Designing a minibinder against the phosphocarrier protein HPr

A phenylalanine on a short helix was the most distinctive residue of this site on HPr, a phosphocarrier protein from the Terrabacteria group. Beside it lay a valine, a leucine and a glycine, and a neighboring helix carried several arginines. The binder was a helical protein of 93 residues. Nothing here rests on binding measurements; every structure and effect was predicted.

Target sequence: MRRFTYIVTDEMGIHARPAGALAREARKYSSRVTISAKGASKSAKDVFGLLGMGITRGMEITVSCEGPDEKQAAQELESFMERNL

Starting binder: QKLMTEKEAEELIDLMVETFEESEDIDAKIKAAIKFLKTLFKENPENYRRLRDVFDEEKGKMSPEMRDKIGKVLEKAVEEAEKELKKEAKKKQ

This is the structural model for those sequences.
């Protein structure tokens, strides 16, 4: 398992556009990708569950990748979040 | 309670189309969408009207099956939101 934290900088937090983009990026990897915040956890591939978490600007989220490509997934997803969130 | 913009509504409709075009776990995806939309409509009931107007404008770009699917999701979510708001108002009496 590979894990990283990220502090959301987008003024609107994780809204429909970045949530959809994150789900598309996560689908490139066979690993399970889990977003954790506010005591809840959702798959990054469950876009509506992710939206329902209410993740706002300044919130720290934890991203966990577990699977055969977990190292690449975590590395690429961290870079993706820096560019898009 | 902030009213979503027209652009945000367009993005959410597009997200539903993209998500529901995939056949895997469609029932789970629909259920998750209803749950999220219910919360959105409870926070500001005018979000339903905004999203509905955008959906009606974009209907011509969808298959009949997709139009039916999204329309039912929107109506179920607003119905549940209104029911919950009514219950919450009665508890405060």
């Amino acid at each position: 398992m590979r894990r990283f934290t990220y502090i959301v900088t987008d003024e609107m937090g994780i809204h429909a556009r970045p949530a959809g983009a994150l789900a598309r990026e996560a689908r490139k990897y066979s690993s399970r990708v889990t977003i954790s915040a506010k005591g809840a956890s959702k798959s990054a591939k469950d876009v509506f569950g992710l939206l329902g978490m209410g993740i706002t600007r300044g919130m720290e989220i934890t991203v966990s990748c577990e699977g055969p490509d977990e190292k690449q997934a975590a590395q690429e997803l961290e870079s993706f979040m820096e560019r898009n969130l | 309670q902030k009213l979503m913009t027209e652009k945000e509504a367009e993005e959410l409709i597009d997200l539903m189309v993209e998500t529901f075009e995939e056949s895997e776990d469609i029932d789970a995806k629909i259920k998750a969408a209803i749950k999220f939309l219910k919360t959105l409509f409870k926070e500001n009931p005018e979000n339903y009207r905004r999203l509905r107007d955008v959906f009606d404008e974009e209907k011509g770009k969808m298959s009949p099956e997709m139009r039916d699917k999204i329309g039912k999701v929107l109506e179920k979510a607003v119905e549940e939101a209104e029911k919950e708001l009514k219950k919450e108002a009665k508890k405060k009496q």

Initially, binder L15, M16, T19 and F20 on helix 1, and A33 and F36 on helix 2, surrounded that phenylalanine, target F48. Binder E11, E18 and E22 formed salt bridges with target R17, R24 and R27, respectively. Each mutant was made from the best design so far and compared with it. All mutations below are in the binder.

E8Q+E18M changed two glutamates on helix 1: E8 rested against target M12, and E18 paired with target R24. The mutant was predicted to be tolerated, with no real gain, and was not kept. Q8 only grazed target M12, and M18 only grazed R24. Since methionine cannot form a salt bridge, that charge pair seemed dispensable in this setting.

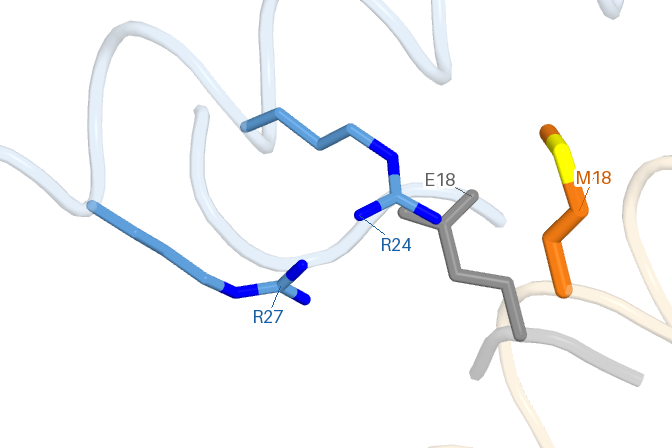
E18M beside target R24 and R27, with the old side chain gray, the new one orange and target residues blue, as in all close-ups. Dashes in these pictures mark polar contacts in a single prediction; the description keeps to bonds found in a majority of the models.

T39K+K92N altered positions on helices 2 and 4, neither in steady contact with HPr. It was predicted to improve binding and became the best design so far. K39 donated a hydrogen bond to the backbone of target G52, while N92 stayed out of the interface. Binder E11 gained a hydrogen bond to target H15, and binder E22 lost its bridge to target R27. Lysine's longer reach was a plausible cause, though the mutations were not separated.

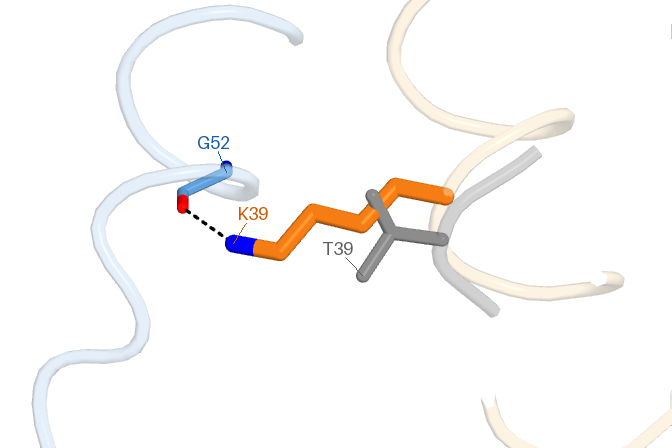
T39K with target G52.

M16W+A33N replaced two residues that both leaned on target F48. The prediction was that it would severely impair binding, and no reliable binding arrangement emerged. A bulky tryptophan may have crowded the ring, or a polar asparagine may have been buried without hydrogen-bonding partners.

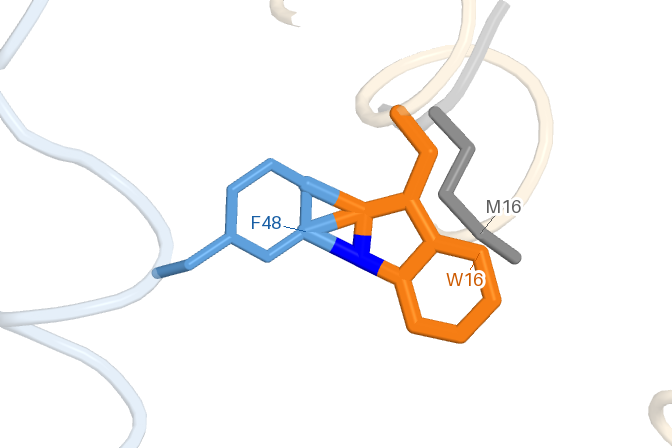
M16W with target F48.

In T5P+K7E, the positions lay just before and at the start of helix 1, and neither touched HPr consistently. This pair was predicted to be advantageous and was carried forward. The new residues made no steady contact either, but binder E11 added a hydrogen bond to the backbone of target R17. Proline and glutamate both suit the beginning of a helix, and a more negative binder may have complemented the target's arginines, so the benefit was perhaps indirect.

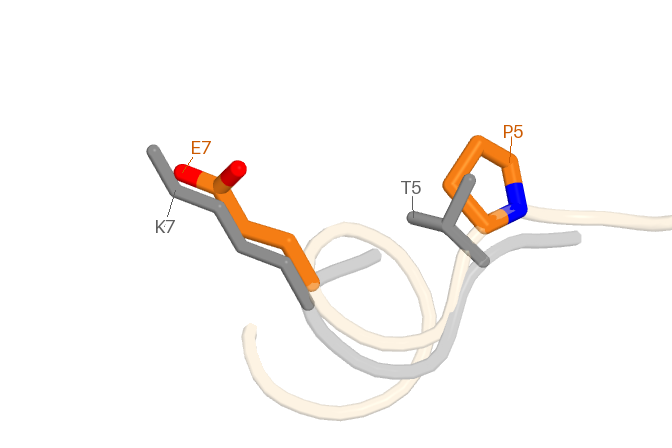
K7E and T5P, with no target residue close enough to be drawn.

A33M+F36I involved helix 2, where A33 touched target F48 and F36 lay across target F48, L51 and G52. It was predicted to be damaging and was dropped. M33 and I36 kept the same partners, but binder E11 lost its bonds to target H15 and R17, while binder E8 bonded to H15 and the backbone of target A16. A branched side chain may have covered the patch less well than a flat ring.

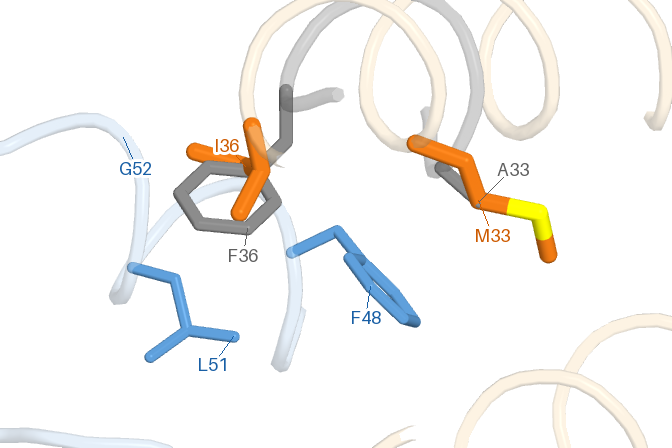
F36I and A33M with target F48, L51 and G52.

E8A+F36A shortened E8, which then only brushed target M12 and H15, and F36, which spanned target F48, L51 and G52. Binding was predicted to be greatly impaired, with no dependable model of the complex. Given how little E8 had touched, losing the large hydrophobic ring was the likelier cause.

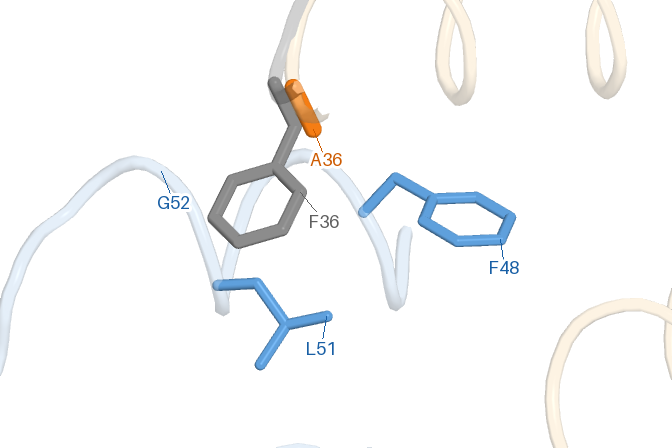
F36A with target F48, L51 and G52.

L12V+F36G combined a change at L12, which sat against target A16, with another at F36 on the same hydrophobic patch. This was predicted to be highly damaging. V12 hardly reached A16, G36 hardly reached F48 and G52, and binder K39 lost its hydrogen bond and came near target K42, a like charge. Both smaller residues probably left gaps, and glycine also tends to destabilize helices.

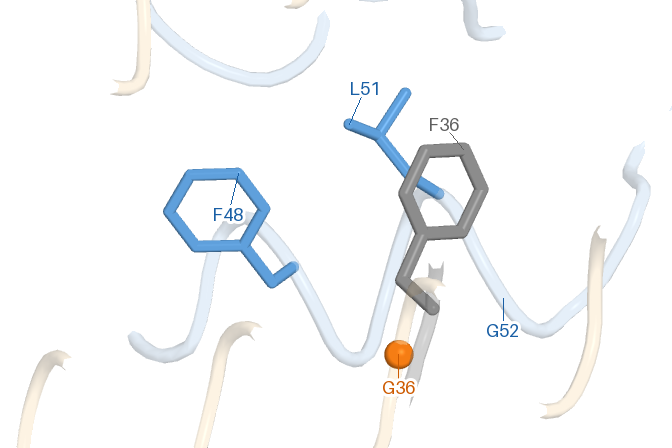
F36G with target F48, L51 and G52.

A33I+K91L paired the alanine against target F48 with a helix 4 lysine that had no steady target contact. The mutant was predicted to impair binding heavily and was discarded. I33 still touched F48, and L91 remained outside the interface. As with A33M+F36I, binder E11 lost its bonds to target H15 and R17, while binder E8 engaged target H15 and A16. These contacts did not reveal which mutation was responsible, or why the drop was so large.

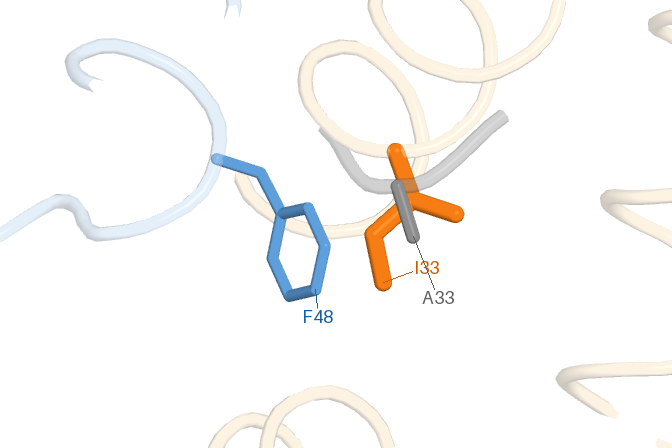
A33I with target F48.

L15I+A32P changed L15, which nestled among target A16, V47 and F48, and A32, which skimmed target D46 and F48. The pair was predicted to be very damaging. I15 kept V47 and F48 but touched target G20 instead of A16, and P32 lay against F48. Binder E11 left target H15 and R17 for R24, suggesting that helix 1 had shifted. Isoleucine's different branching could have moved it, and proline may have strained helix 2.

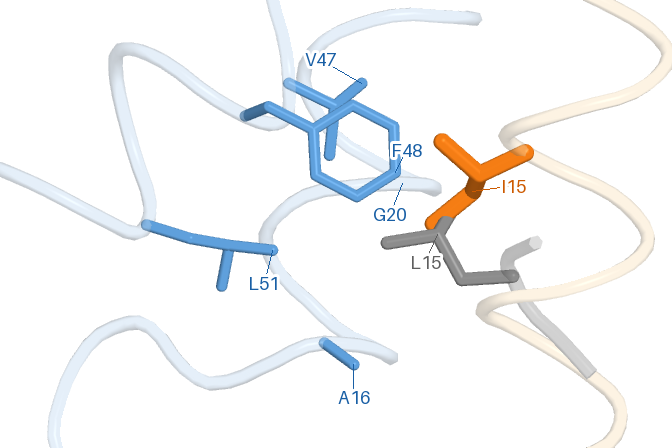
L15I with target A16, G20, V47, F48 and L51.

E11D+A33I shortened the glutamate that bonded to target H15 and R17, and enlarged the alanine against target F48. It was predicted to improve binding and took over as the best design so far. D11 kept just the salt bridge to R17, I33 pressed on F48, and binder E8 hydrogen-bonded to H15 and the backbone of target A16. Binder T19 came away from F48, and binder K39 lost its hydrogen bond to target G52.

Isoleucine at 33 was therefore not harmful in itself. E8 had moved similarly in A33I+K91L, but there the bridge to R17 had broken. The shorter aspartate may have suited this arrangement better, although the absence of K91L could also have mattered.

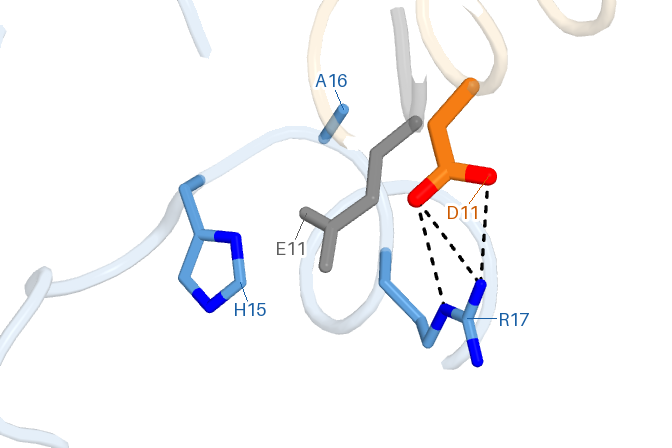
E11D with target H15, A16 and R17.

L15P+F36M replaced the leucine on target A16, V47 and F48 together with the phenylalanine on target F48, L51 and G52. It was predicted to be severely damaging, and the binder found no convincing placement. Proline lacks the amide hydrogen needed mid-helix and probably distorted helix 1, which obscured any effect of the methionine.

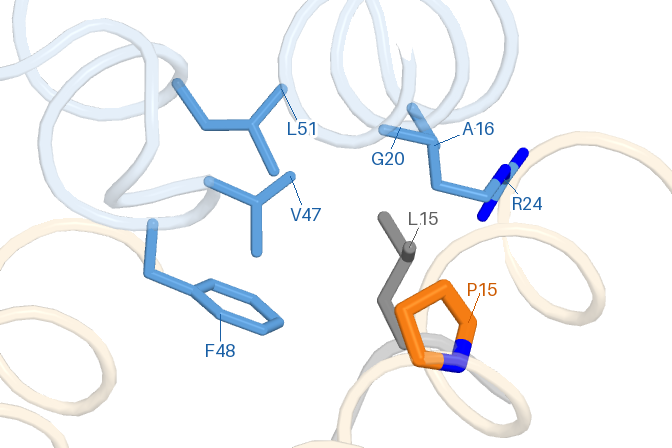
L15P, overlaid on the earlier design's pose, with target A16, G20, R24, V47, F48 and L51.

K29F+I33W put aromatics on helix 2 in place of K29, which had no steady target contact, and I33, which touched target F48. Binding was predicted to be sharply impaired. Both new rings reached F48, but binder L15 and M16 lost hold of it. The added bulk seemed to have displaced helix 1 from the ring.

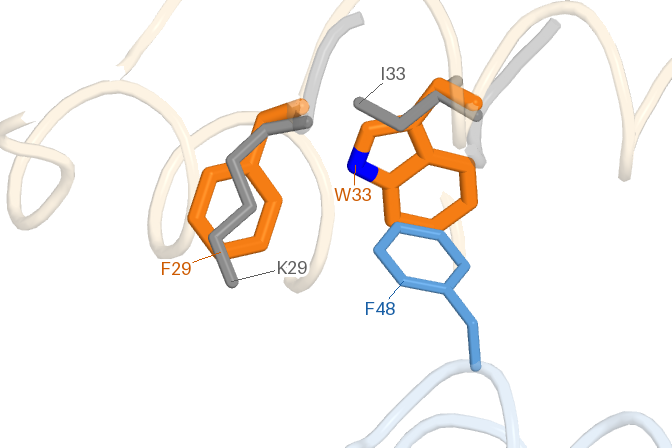
I33W and K29F with target F48, the old binder overlaid on the new pose.

M16I+F36I changed M16, against target F48, and F36, against target F48, L51 and G52. This mutant was predicted to be strongly damaging. I16 still met F48, and binder L12 now touched it too, but I36 retained only L51. Isoleucine branches close to the backbone and probably could not match the phenylalanine's spread, though the change at 16 may have contributed.

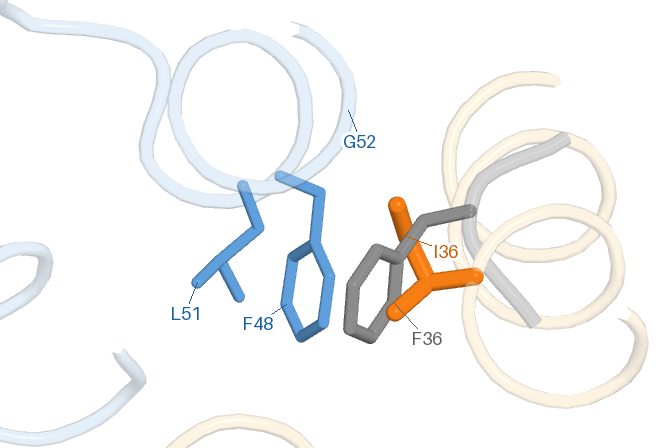
F36I with target F48, L51 and G52.

E8L+A32M replaced E8, by now hydrogen-bonded to target H15 and the backbone of target A16, and A32, which lay against target F48. It was predicted to impair binding drastically, and no trustworthy complex was obtained. Leucine's side chain cannot make those hydrogen bonds, a likely cost now that position 11 no longer bonded to H15. The longer methionine could also have interfered.

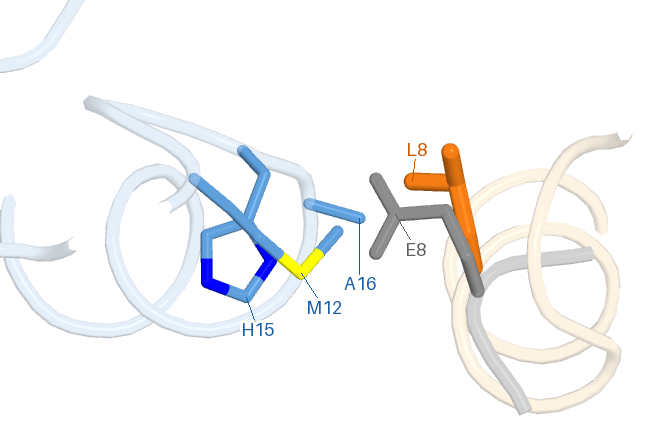
E8L, overlaid on the earlier design's pose, with target M12, H15 and A16.

A32F+F36V placed a ring at 32, where alanine touched target F48, and removed the one at 36, which covered target F48, L51 and G52. The exchange was predicted to be damaging. F32 reached F48, and V36 kept F48 and L51 but not G52. The new ring may have made up for part of the smaller valine's lost coverage.

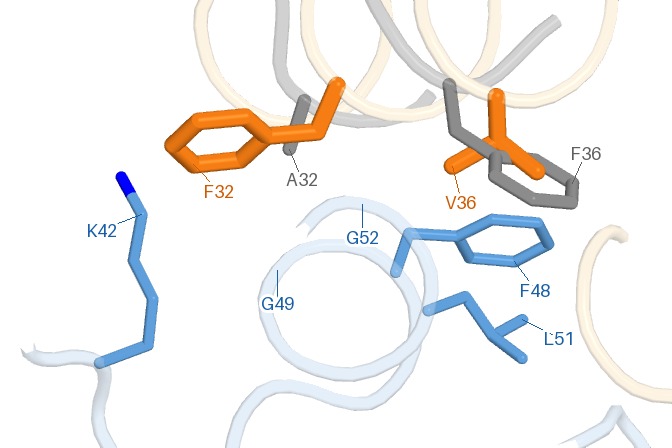
F36V and A32F with target K42, F48, G49, L51 and G52.

K29A+A32S changed K29, which had no regular partner on HPr, and A32, beside target F48. It was predicted to be tolerated but offered no clear gain, so it was not adopted. A29 made no steady contact, S32 hydrogen-bonded to target D46, and binder K39 regained its bond to target G52. Those polar gains may simply have offset the alanine's lost packing.

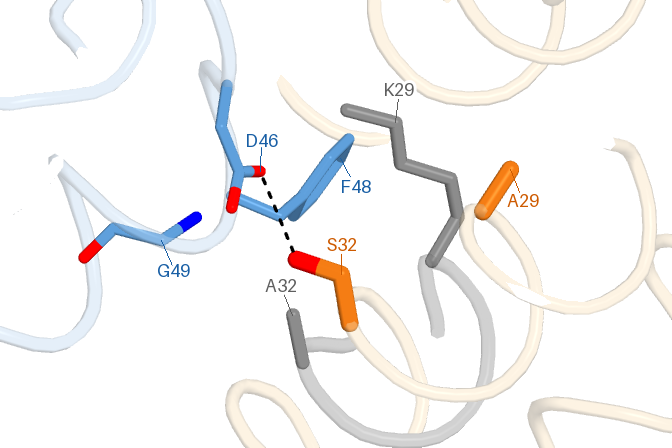
A32S and K29A with target D46, F48 and G49.

E18Q+F36Q introduced glutamines at E18, then bridging target R24 and R27, and at F36, over target F48, L51 and G52. The result was predicted to be extremely damaging, with no credible bound structure. Because losing the charge at 18 had been tolerated in an earlier background, the polar amide on the hydrophobic patch was the stronger suspect.

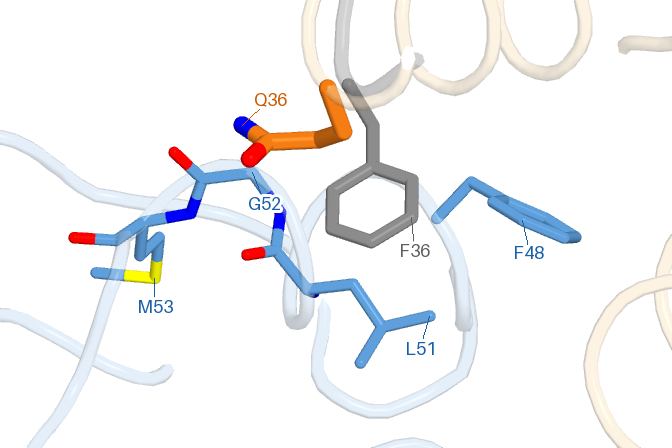
F36Q, overlaid on the earlier design's pose, with target F48, L51, G52 and M53.

The best design overall was the one reached with E11D+A33I, carrying T5P+K7E+E11D+A33I+T39K+K92N. It was predicted to bind far better than the start, with a confidently modelled interface in which binder E7 also formed a salt bridge with target R17.

Final binder: QKLMPEEEAEDLIDLMVETFEESEDIDAKIKAIIKFLKKLFKENPENYRRLRDVFDEEKGKMSPEMRDKIGKVLEKAVEEAEKELKKEAKKNQ

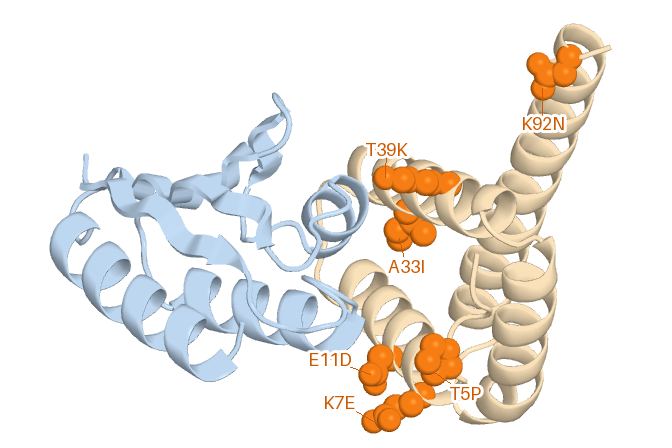
The whole final complex, with the target pale blue, the binder pale orange and side chains that differ from the start as orange spheres.

The predictions favored a close hydrophobic fit around target F48, supplied by binder L15, M16, A32, I33 and F36, with binder L12 on target A16. Phenylalanine at 36 had the broadest support: every mutant that replaced it fared worse, though each also carried another mutation. Position 32 accepted a small residue, alanine or serine, and isoleucine suited 33 when paired with aspartate at 11.

At the polar edge, the predictions favored acidic residues at binder 7 and 11 facing target R17, and a hydrogen-bonding glutamate at 8 facing target H15 and the A16 backbone. The charge at binder 18 seemed less important. Binder K35 and K39 ended near target K42 and K38, so lysine was not clearly ideal at either position. The predictions argued against prolines within the contact helices, tryptophans crowding F48, small or polar residues at 36, and changes that broke the pairing with R17.